# Mutating a nanobody against an Agrobacterium KTSC domain-containing protein

Target, a KTSC domain-containing protein from Agrobacterium: MIIKETDRFLKTEEEHEVYVIYWVDGVRHYYIIPKGFDGFSARRDRDNISVVDNRISKGFRLIRSSSGNDMLLHEALLEGDLLDRLLEPQDPEAVQEFKKKLELNDEKPALF

Starting nanobody, numbered sequentially along the chain: EVQLVESGGGLVQAGGSLRLSCVASGIASLRFYTAWYRQPPGNERDWVATIIGGEISYADSVKGRFTVSRDNAKNTLYLQMNSLEPEDTATYYCWDGLRRIWGQGTLVTVSS

The predicted pose of the binder on its target:
Amino acid sequence: MIIKETDRFLKTEEEHEVYVIYWVDGVRHYYIIPKGFDGFSARRDRDNISVVDNRISKGFRLIRSSSGNDMLLHEALLEGDLLDRLLEPQDPEAVQEFKKKLELNDEKPALF
Amino acid sequence: EVQLVESGGGLVQAGGSLRLSCVASGIASLRFYTAWYRQPPGNERDWVATIIGGEISYADSVKGRFTVSRDNAKNTLYLQMNSLEPEDTATYYCWDGLRRIWGQGTLVTVSS
């Protein structure tokens, strides 16, 4: 999935690949990695955000709960402590490790 | 095996307050996708509250009376329960949503 974020003051547009999607009280949230960031940054659905590619790549897993507060994330984030390191971005190598895992996953056959 | 351990349950009179704690160890994490559930005697497990990232959602039956908080450094989730009612009597469980791990529960009994 790719979202577009607009900045009306700078008159710029930036596209972000989405690595986590989660819903809280029906409100959709995204985790992205902005340029120069060492980890995840949150974006909430709002008028300066638009979905420009709604396709979900292979390797994403849906985690459902009875609350309806669900999450969709890439399975590479479930390995070791990688998600925790990306959520608290104090480890610049975490982004490179994650992107490397994404590249290897894109080369895998489709999962059943 | 990793586990979640709830504590702070007990007997309290209606209108009273309790604070529950849940401590994670091993691979369990309360830092991103975690929840409180409760199971009233003879009933199914009901959702109480969820934290995903920095967002919190409550069941309608507990809004304004219950507050969830988290201490990431201690890997601990809290549930502050105020204005307790007899209908709040249940075994309370914490949940790691990413790893789908349940705690063993702590019993709360609210007497009239």

All structures and effects described here came from computation, not from experiment.

## Step 1: R100Q

The starting nanobody served as the first reference. Its R100, in CDR3, only grazed target I63 and R64. Once R100Q was in the sequence, predicted affinity was higher, and this variant became the reference.

Q100 still brushed target I63, while binder L98 lost its packing against target M71. These contacts did not explain the gain, although removing a positive charge near target R64 may have eased repulsion.

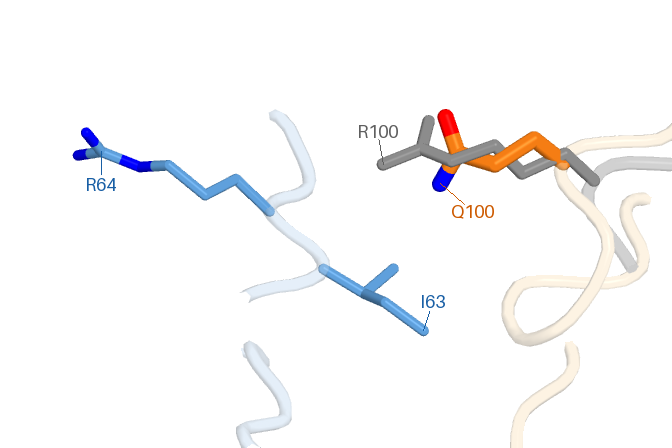
R100Q beside target I63 and R64, with the old side chain gray, the new one orange and target residues blue. Only one of the repeated predictions is pictured each time, with dashes for its possible hydrogen bonds; the text counts only contacts that most of the models share.

## Step 2: T50N, S57A and G97L

In CDR2, T50 rested against target N69 and S57 hydrogen-bonded to target D25. In CDR3, G97 lightly touched target I63. With the three mutations in place, modelled engagement was far worse than for the reference.

No reliable binding pose emerged. A lost hydrogen bond or crowding by the leucine could have contributed, but the effects could not be separated.

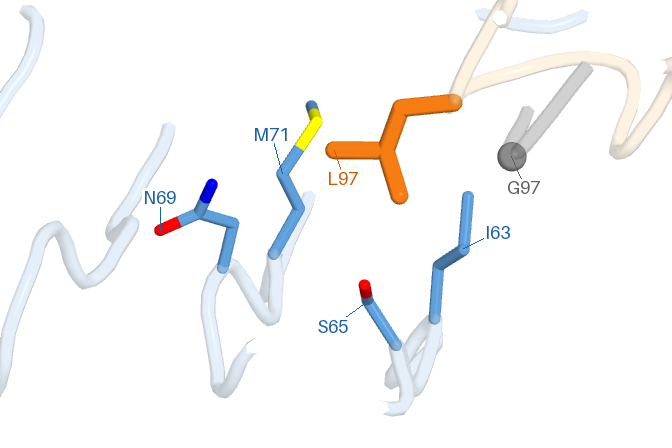
G97L with target I63, S65, N69 and M71.

## Step 3: E55H and G97V

E55 in CDR2 lay against target V24 and H29, and G97 sat just within reach of target I63. The double variant was predicted to engage the target far less strongly than the reference did.

The nanobody could not be placed with confidence. As in step 2, a side chain had been added at position 97, which suggested a shortage of room there, though the histidine could also have been responsible.

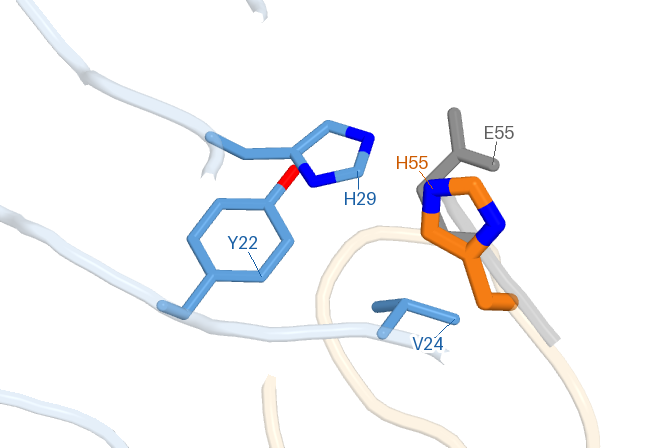
E55H with target Y22, V24 and H29.

## Step 4: F32Y, T50D and G97L

In the reference, F32 of CDR1 packed against target L83 and L87, T50 met target N69, and G97 grazed target I63. When these mutations were tried together, computed binding dropped sharply.

There was no dependable pose to inspect. Besides adding bulk at 97, the variant brought a hydroxyl toward two leucines and a charge into the interface, either of which might have been costly to bury.

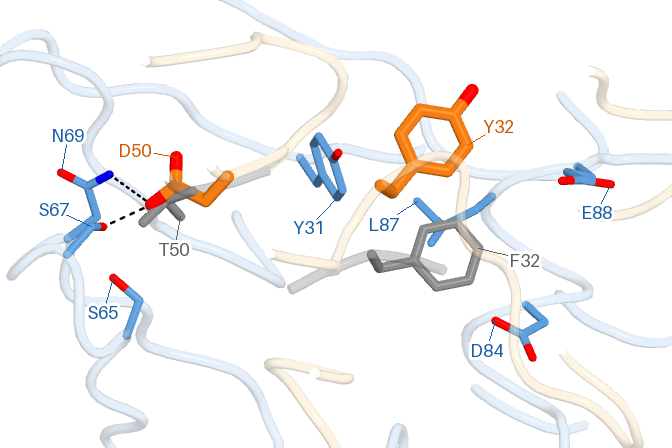
F32Y and T50D with target Y31, S65, S67, N69, D84, L87 and E88.

## Step 5: I56L and S57G

I56 in CDR2 made only glancing contact with target V24, while its neighbor S57 hydrogen-bonded to target D25. The predicted change in binding was a decrease, so the reference stood.

Both new residues merely brushed target V24 and D25, and binder L98 regained target M71. Glycine removed the hydrogen bond without offering packing in return and may have loosened the backbone, although the leucine's share was unknown.

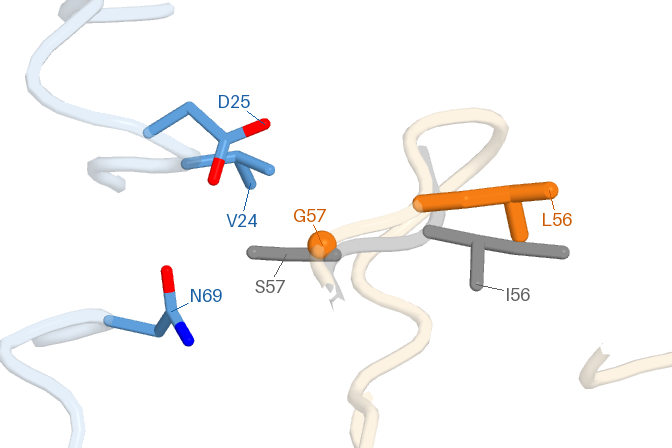
I56L and S57G with target V24, D25 and N69.

## Step 6: F32W, W95Y and R99Y

F32 lay on target L83 and L87. In CDR3, W95 leaned on target S65, and R99 skimmed target L78 and G80. In the prediction, this combination seemed to hurt binding severely.

No convincing complex was obtained. Tryptophan may have been too large for position 32, or tyrosine too small to replace W95, but no mutation was tested alone.

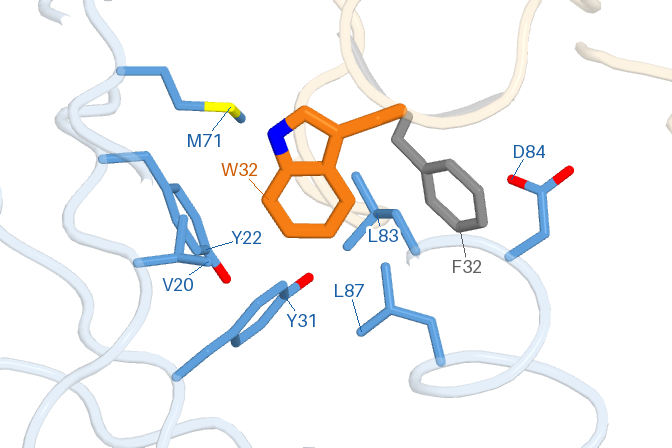
F32W laid onto the reference pose, with target V20, Y22, Y31, M71, L83, D84 and L87.

## Step 7: G53A and R99T

G53 in CDR2 scarcely reached target Y31, and R99 had only light contact with target L78 and G80. Once both mutations were in the sequence, expected affinity was lower.

A53 packed against target Y22 and Y31, whereas T99 had no stable partner. Binder W95 gained target I63, and binder E55 lost target H29. The new methyl group might have nudged CDR2 out of position, but the threonine could equally have mattered.

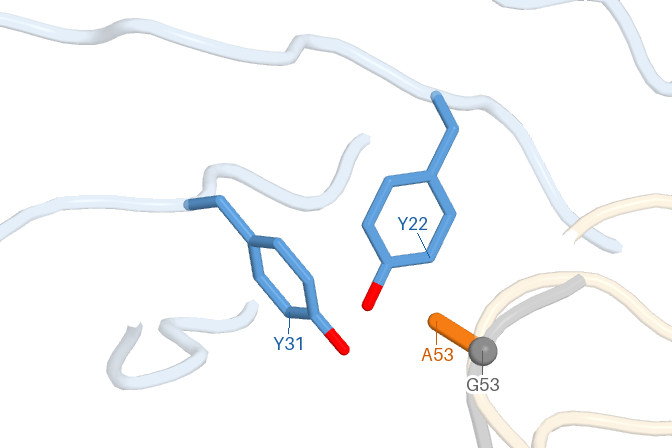
G53A with target Y22 and Y31.

## Step 8: F32I and E55G

The ring of F32 contacted target L83 and L87, and E55 contacted target V24 and H29. With both mutations in place, the target was predicted to be engaged better than by the reference, and both were carried forward.

I32 kept the two leucines and added target D84, while G55 only grazed target V24. Binder I52 traded target V24 for D70 and M71. Target N69 gained a hydrogen bond from binder S57 and lost its packing with binder T50. The two smaller side chains plausibly let the loops settle differently, though neither could be credited alone.

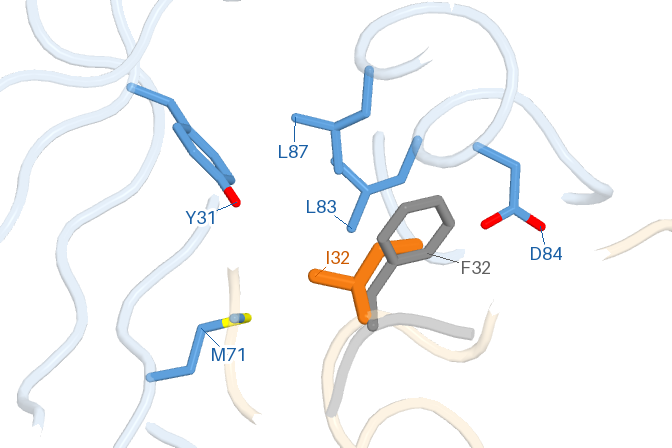
F32I with target Y31, M71, L83, D84 and L87.

## Step 9: I32F and I52L

In the new reference, I32 touched target L83, D84 and L87, and I52 of CDR2 nestled among target Y22, N69, D70 and M71. In the model, the variant engaged the target much less strongly than the reference did.

F32 reached target Y22, Y31, M71, L83 and L87, while L52 kept target Y22 and N69 but exchanged D70 and M71 for V24. Binder Y33 gained a hydrogen bond to target S65, and binder L98 regained target M71. However, binder R31 lost its salt bridge to target D84, and binder S57 its hydrogen bond to target N69. The altered shapes probably shifted the loops at the expense of these polar links.

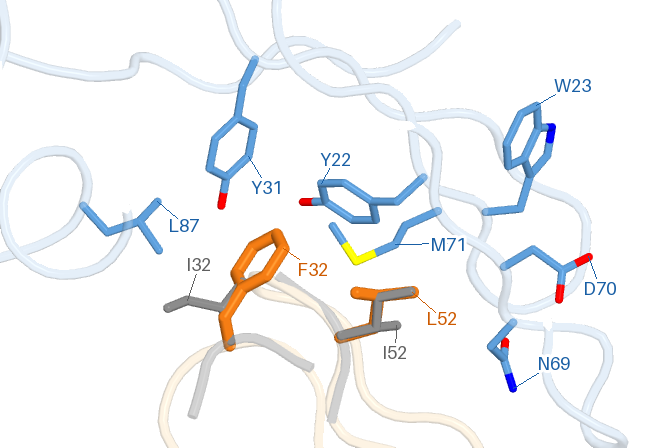
I32F and I52L with target Y22, W23, Y31, N69, D70, M71 and L87.

## Step 10: G53A

G53 now sat lightly against target Y22 and Y31. When alanine was tried on its own, modelled binding fell.

A53 packed against both tyrosines, with no contact changes elsewhere, so the contacts alone did not account for the loss. Glycine may have allowed a backbone conformation or a close approach that even a methyl group strained.

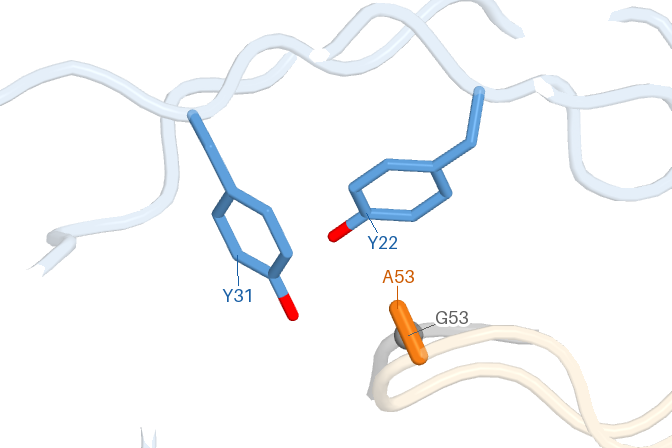
G53A beside target Y22 and Y31.

## Step 11: Y33R, G97Y and L98M

Y33 in CDR1 packed against target I63, N69, D70 and M71 and hydrogen-bonded to the backbone of N69. In CDR3, G97 skimmed target I63, and L98 lay on target L78 and L83. The computed change in binding was a large decrease.

No pose could be trusted. Placing a charge where an aromatic ring had covered nonpolar residues was one likely cause, and bulk at 97 was another.

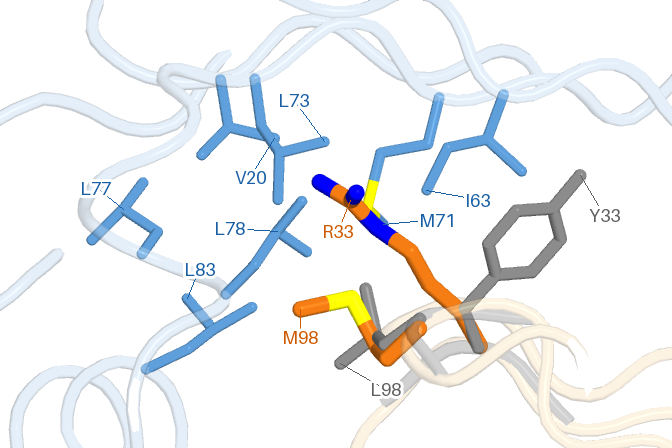
Y33R and L98M laid onto the reference pose, with target V20, I63, M71, L73, L77, L78 and L83.

## Step 12: I32K, Y33Q and I52T

I32 covered target L83, D84 and L87. Y33 and I52 shared target N69, D70 and M71, and also reached target I63 and Y22, respectively. These mutations appeared to damage predicted binding badly.

The nanobody found no well-defined position. All three made a packing residue more polar, which presumably left the target's hydrophobic surface without a suitable partner.

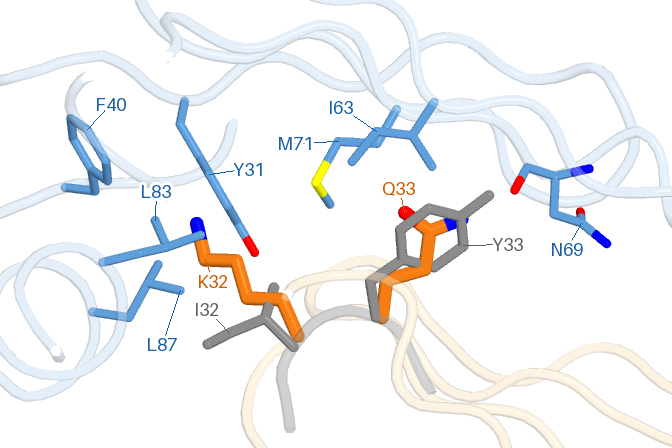
I32K and Y33Q laid onto the reference pose, with target Y31, F40, I63, N69, M71, L83 and L87.

## Step 13: A28Q, G54I and R99K

A28 in CDR1 just reached target D84, and G54 in CDR2 brushed target Y22 and Y31. R99 now hydrogen-bonded to the backbone of target G80. Once the three mutations were in, predicted affinity was higher, and the variant became the reference.

Q28 packed against target D81 and D84. I54 met target A42 and used its backbone to hydrogen-bond to target Y22, while K99 had no lasting contact. Binder I32 traded target D84 for M71, and binder L98 traded target L83 for L73. Binder Y33 gained a hydrogen bond to target S65, as binder Y37 lost one to target S66. The longer side chains at 28 and 54 may have usefully widened the interface, but individual contributions were unresolved.

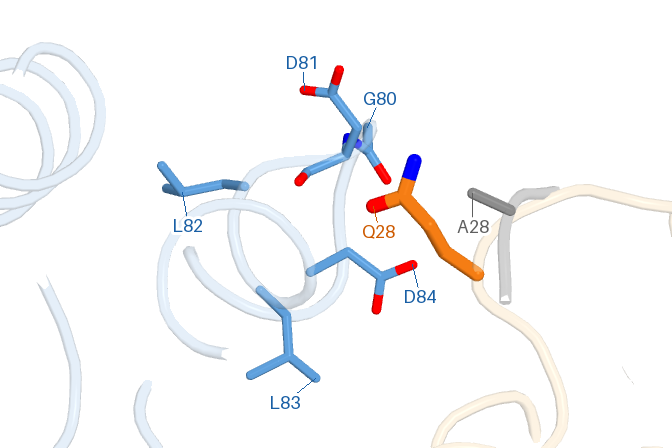
A28Q with target G80, D81, L82, L83 and D84.

## Step 14: Y33P, G55T and G97D

Y33 lay on target I63, N69 and M71, with hydrogen bonds to target S65 and the N69 backbone. G55 and G97 grazed target V24 and I63, respectively. With these mutations in place, computed engagement was far poorer than for the reference.

No credible pose resulted. Proline removed both the ring and the hydroxyl of tyrosine, and aspartate may have forced a charge into a tight space.

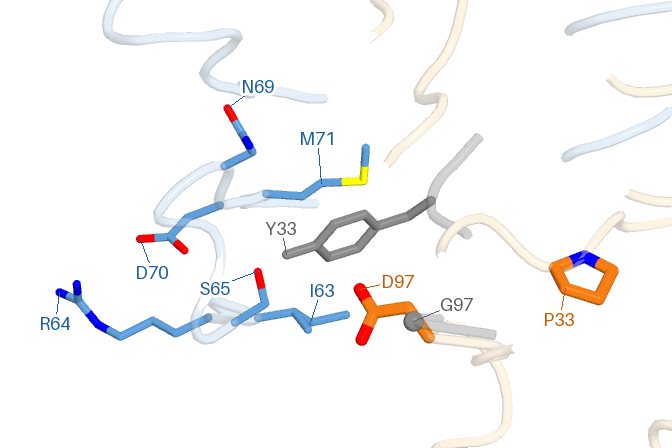
Y33P and G97D laid onto the reference pose, with target I63, R64, S65, N69, D70 and M71.

## Step 15: G97R

The only target contact of G97 was a faint one with I63. The G97R variant was predicted to engage the target far less strongly than the reference did.

This mutation alone was enough to leave no reliable pose. Variants carrying leucine, valine, tyrosine or aspartate here had fared likewise, albeit alongside other mutations. A need for glycine's small size or backbone freedom would explain that pattern better than charge would.

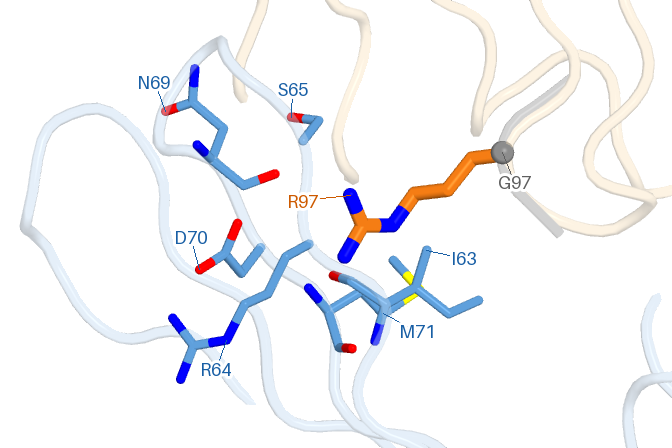
G97R laid onto the reference pose, with target I63, R64, S65, N69, D70 and M71.

## Step 16: I32V, Y33E and G53P

I32 packed against target Y31, M71, L83 and L87, and Y33 held target I63, S65, N69 and M71. G53 skimmed target Y22, Y31 and M71. When this set was tried, modelled binding fell steeply.

The complex could not be predicted with confidence. Glutamate was probably a poor substitute for the aromatic ring, and proline may have distorted CDR2. Any effect of valine was masked.

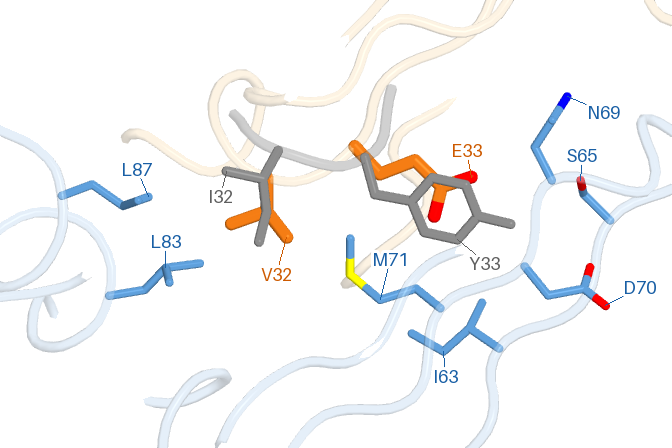
I32V and Y33E laid onto the reference pose, with target I63, S65, N69, D70, M71, L83 and L87.

## Step 17: G53S

G53 lay close to target Y22, Y31 and M71 but made little contact. The predicted change in binding for serine was a large decrease.

S53 hydrogen-bonded to both target tyrosines and packed against Y22. Binder Y33 gained target D70 but lost its bond to target S65, binder I32 lost target M71, and binder I52 lost target N69. As with alanine, a side chain here seemed to cost more than its contacts returned, perhaps by straining a close fit.

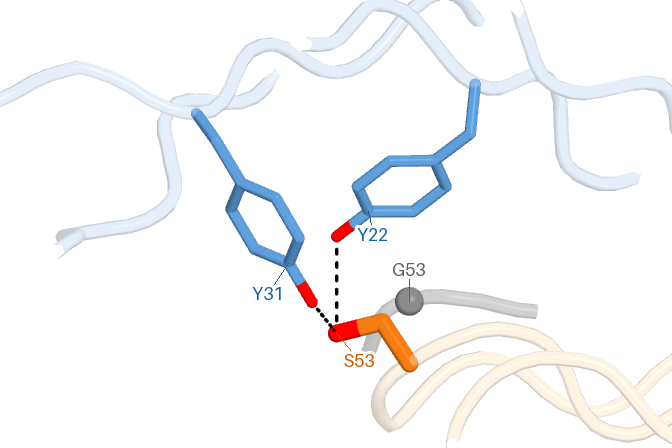
G53S with target Y22 and Y31.

## Step 18: S57P

S57 hydrogen-bonded to target D25 and N69. Proline seemed to make little difference to predicted binding, and the reference kept its serine.

P57 packed against target V24 and N69, and binder Y33 gained target D70. Packing and rigidity may have repaid the lost hydrogen bonds, a compensation that glycine could not offer in step 5.

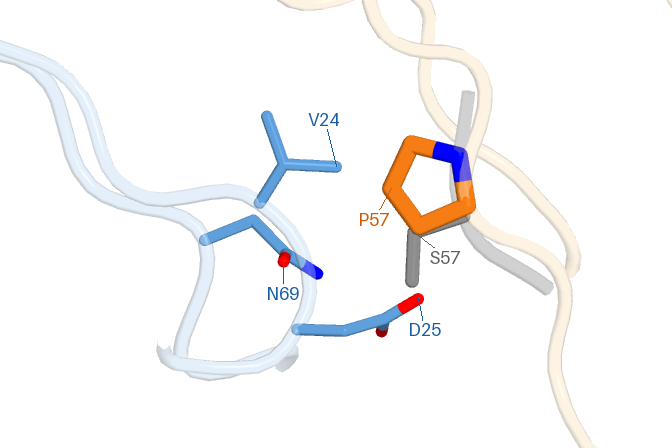
S57P with target V24, D25 and N69.

## The resulting design

The best design came from step 13 and carried A28Q, F32I, G54I, E55G, R99K and R100Q. It was predicted to bind far better than the starting nanobody, with a confidently modelled interface.

Final sequence: EVQLVESGGGLVQAGGSLRLSCVASGIQSLRIYTAWYRQPPGNERDWVATIIGIGISYADSVKGRFTVSRDNAKNTLYLQMNSLEPEDTATYYCWDGLKQIWGQGTLVTVSS

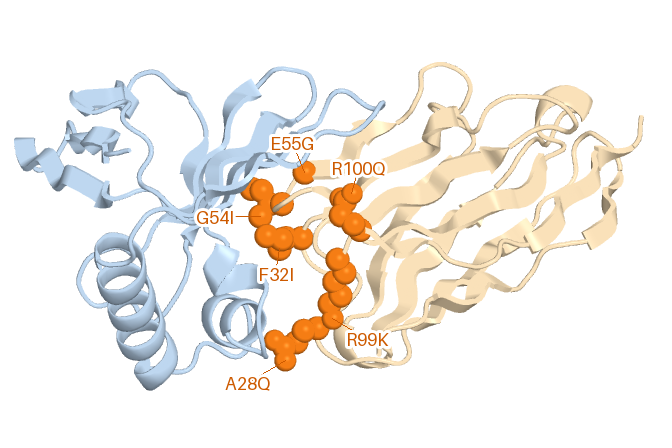
The final complex, with the target pale blue, the binder pale orange and side chains that differ from the start as orange spheres.

## What this target wants from a binder

The predictions favored a hydrophobic center built from four binder residues: I32 against target Y31, M71, L83 and L87; Y33 against target I63, N69 and M71; I52 against target Y22, N69, D70 and M71; and L98 against target L73 and L78. Branched aliphatic side chains suited 32, 52 and 98, while tyrosine at 33 supplied both a ring and hydrogen bonds. Binder W47 and W95 added aromatic packing on target S67 and S65.

Around that center, the favored design placed Q28 and positively charged R31 at target D84, and I54 at target Y22 and A42. Position 57 accepted either a hydrogen-bonding serine or a packing proline. Neutral glutamine was preferred to arginine at 100, whereas G55 and K99 arrived with other mutations and had no separately established benefit.

The predictions argued against replacing G53 or G97, and against combinations that put charged or more polar residues at 32, 33 and 52. Extra contacts did not guarantee stronger predicted binding, and at position 53 the best option tried was no side chain at all.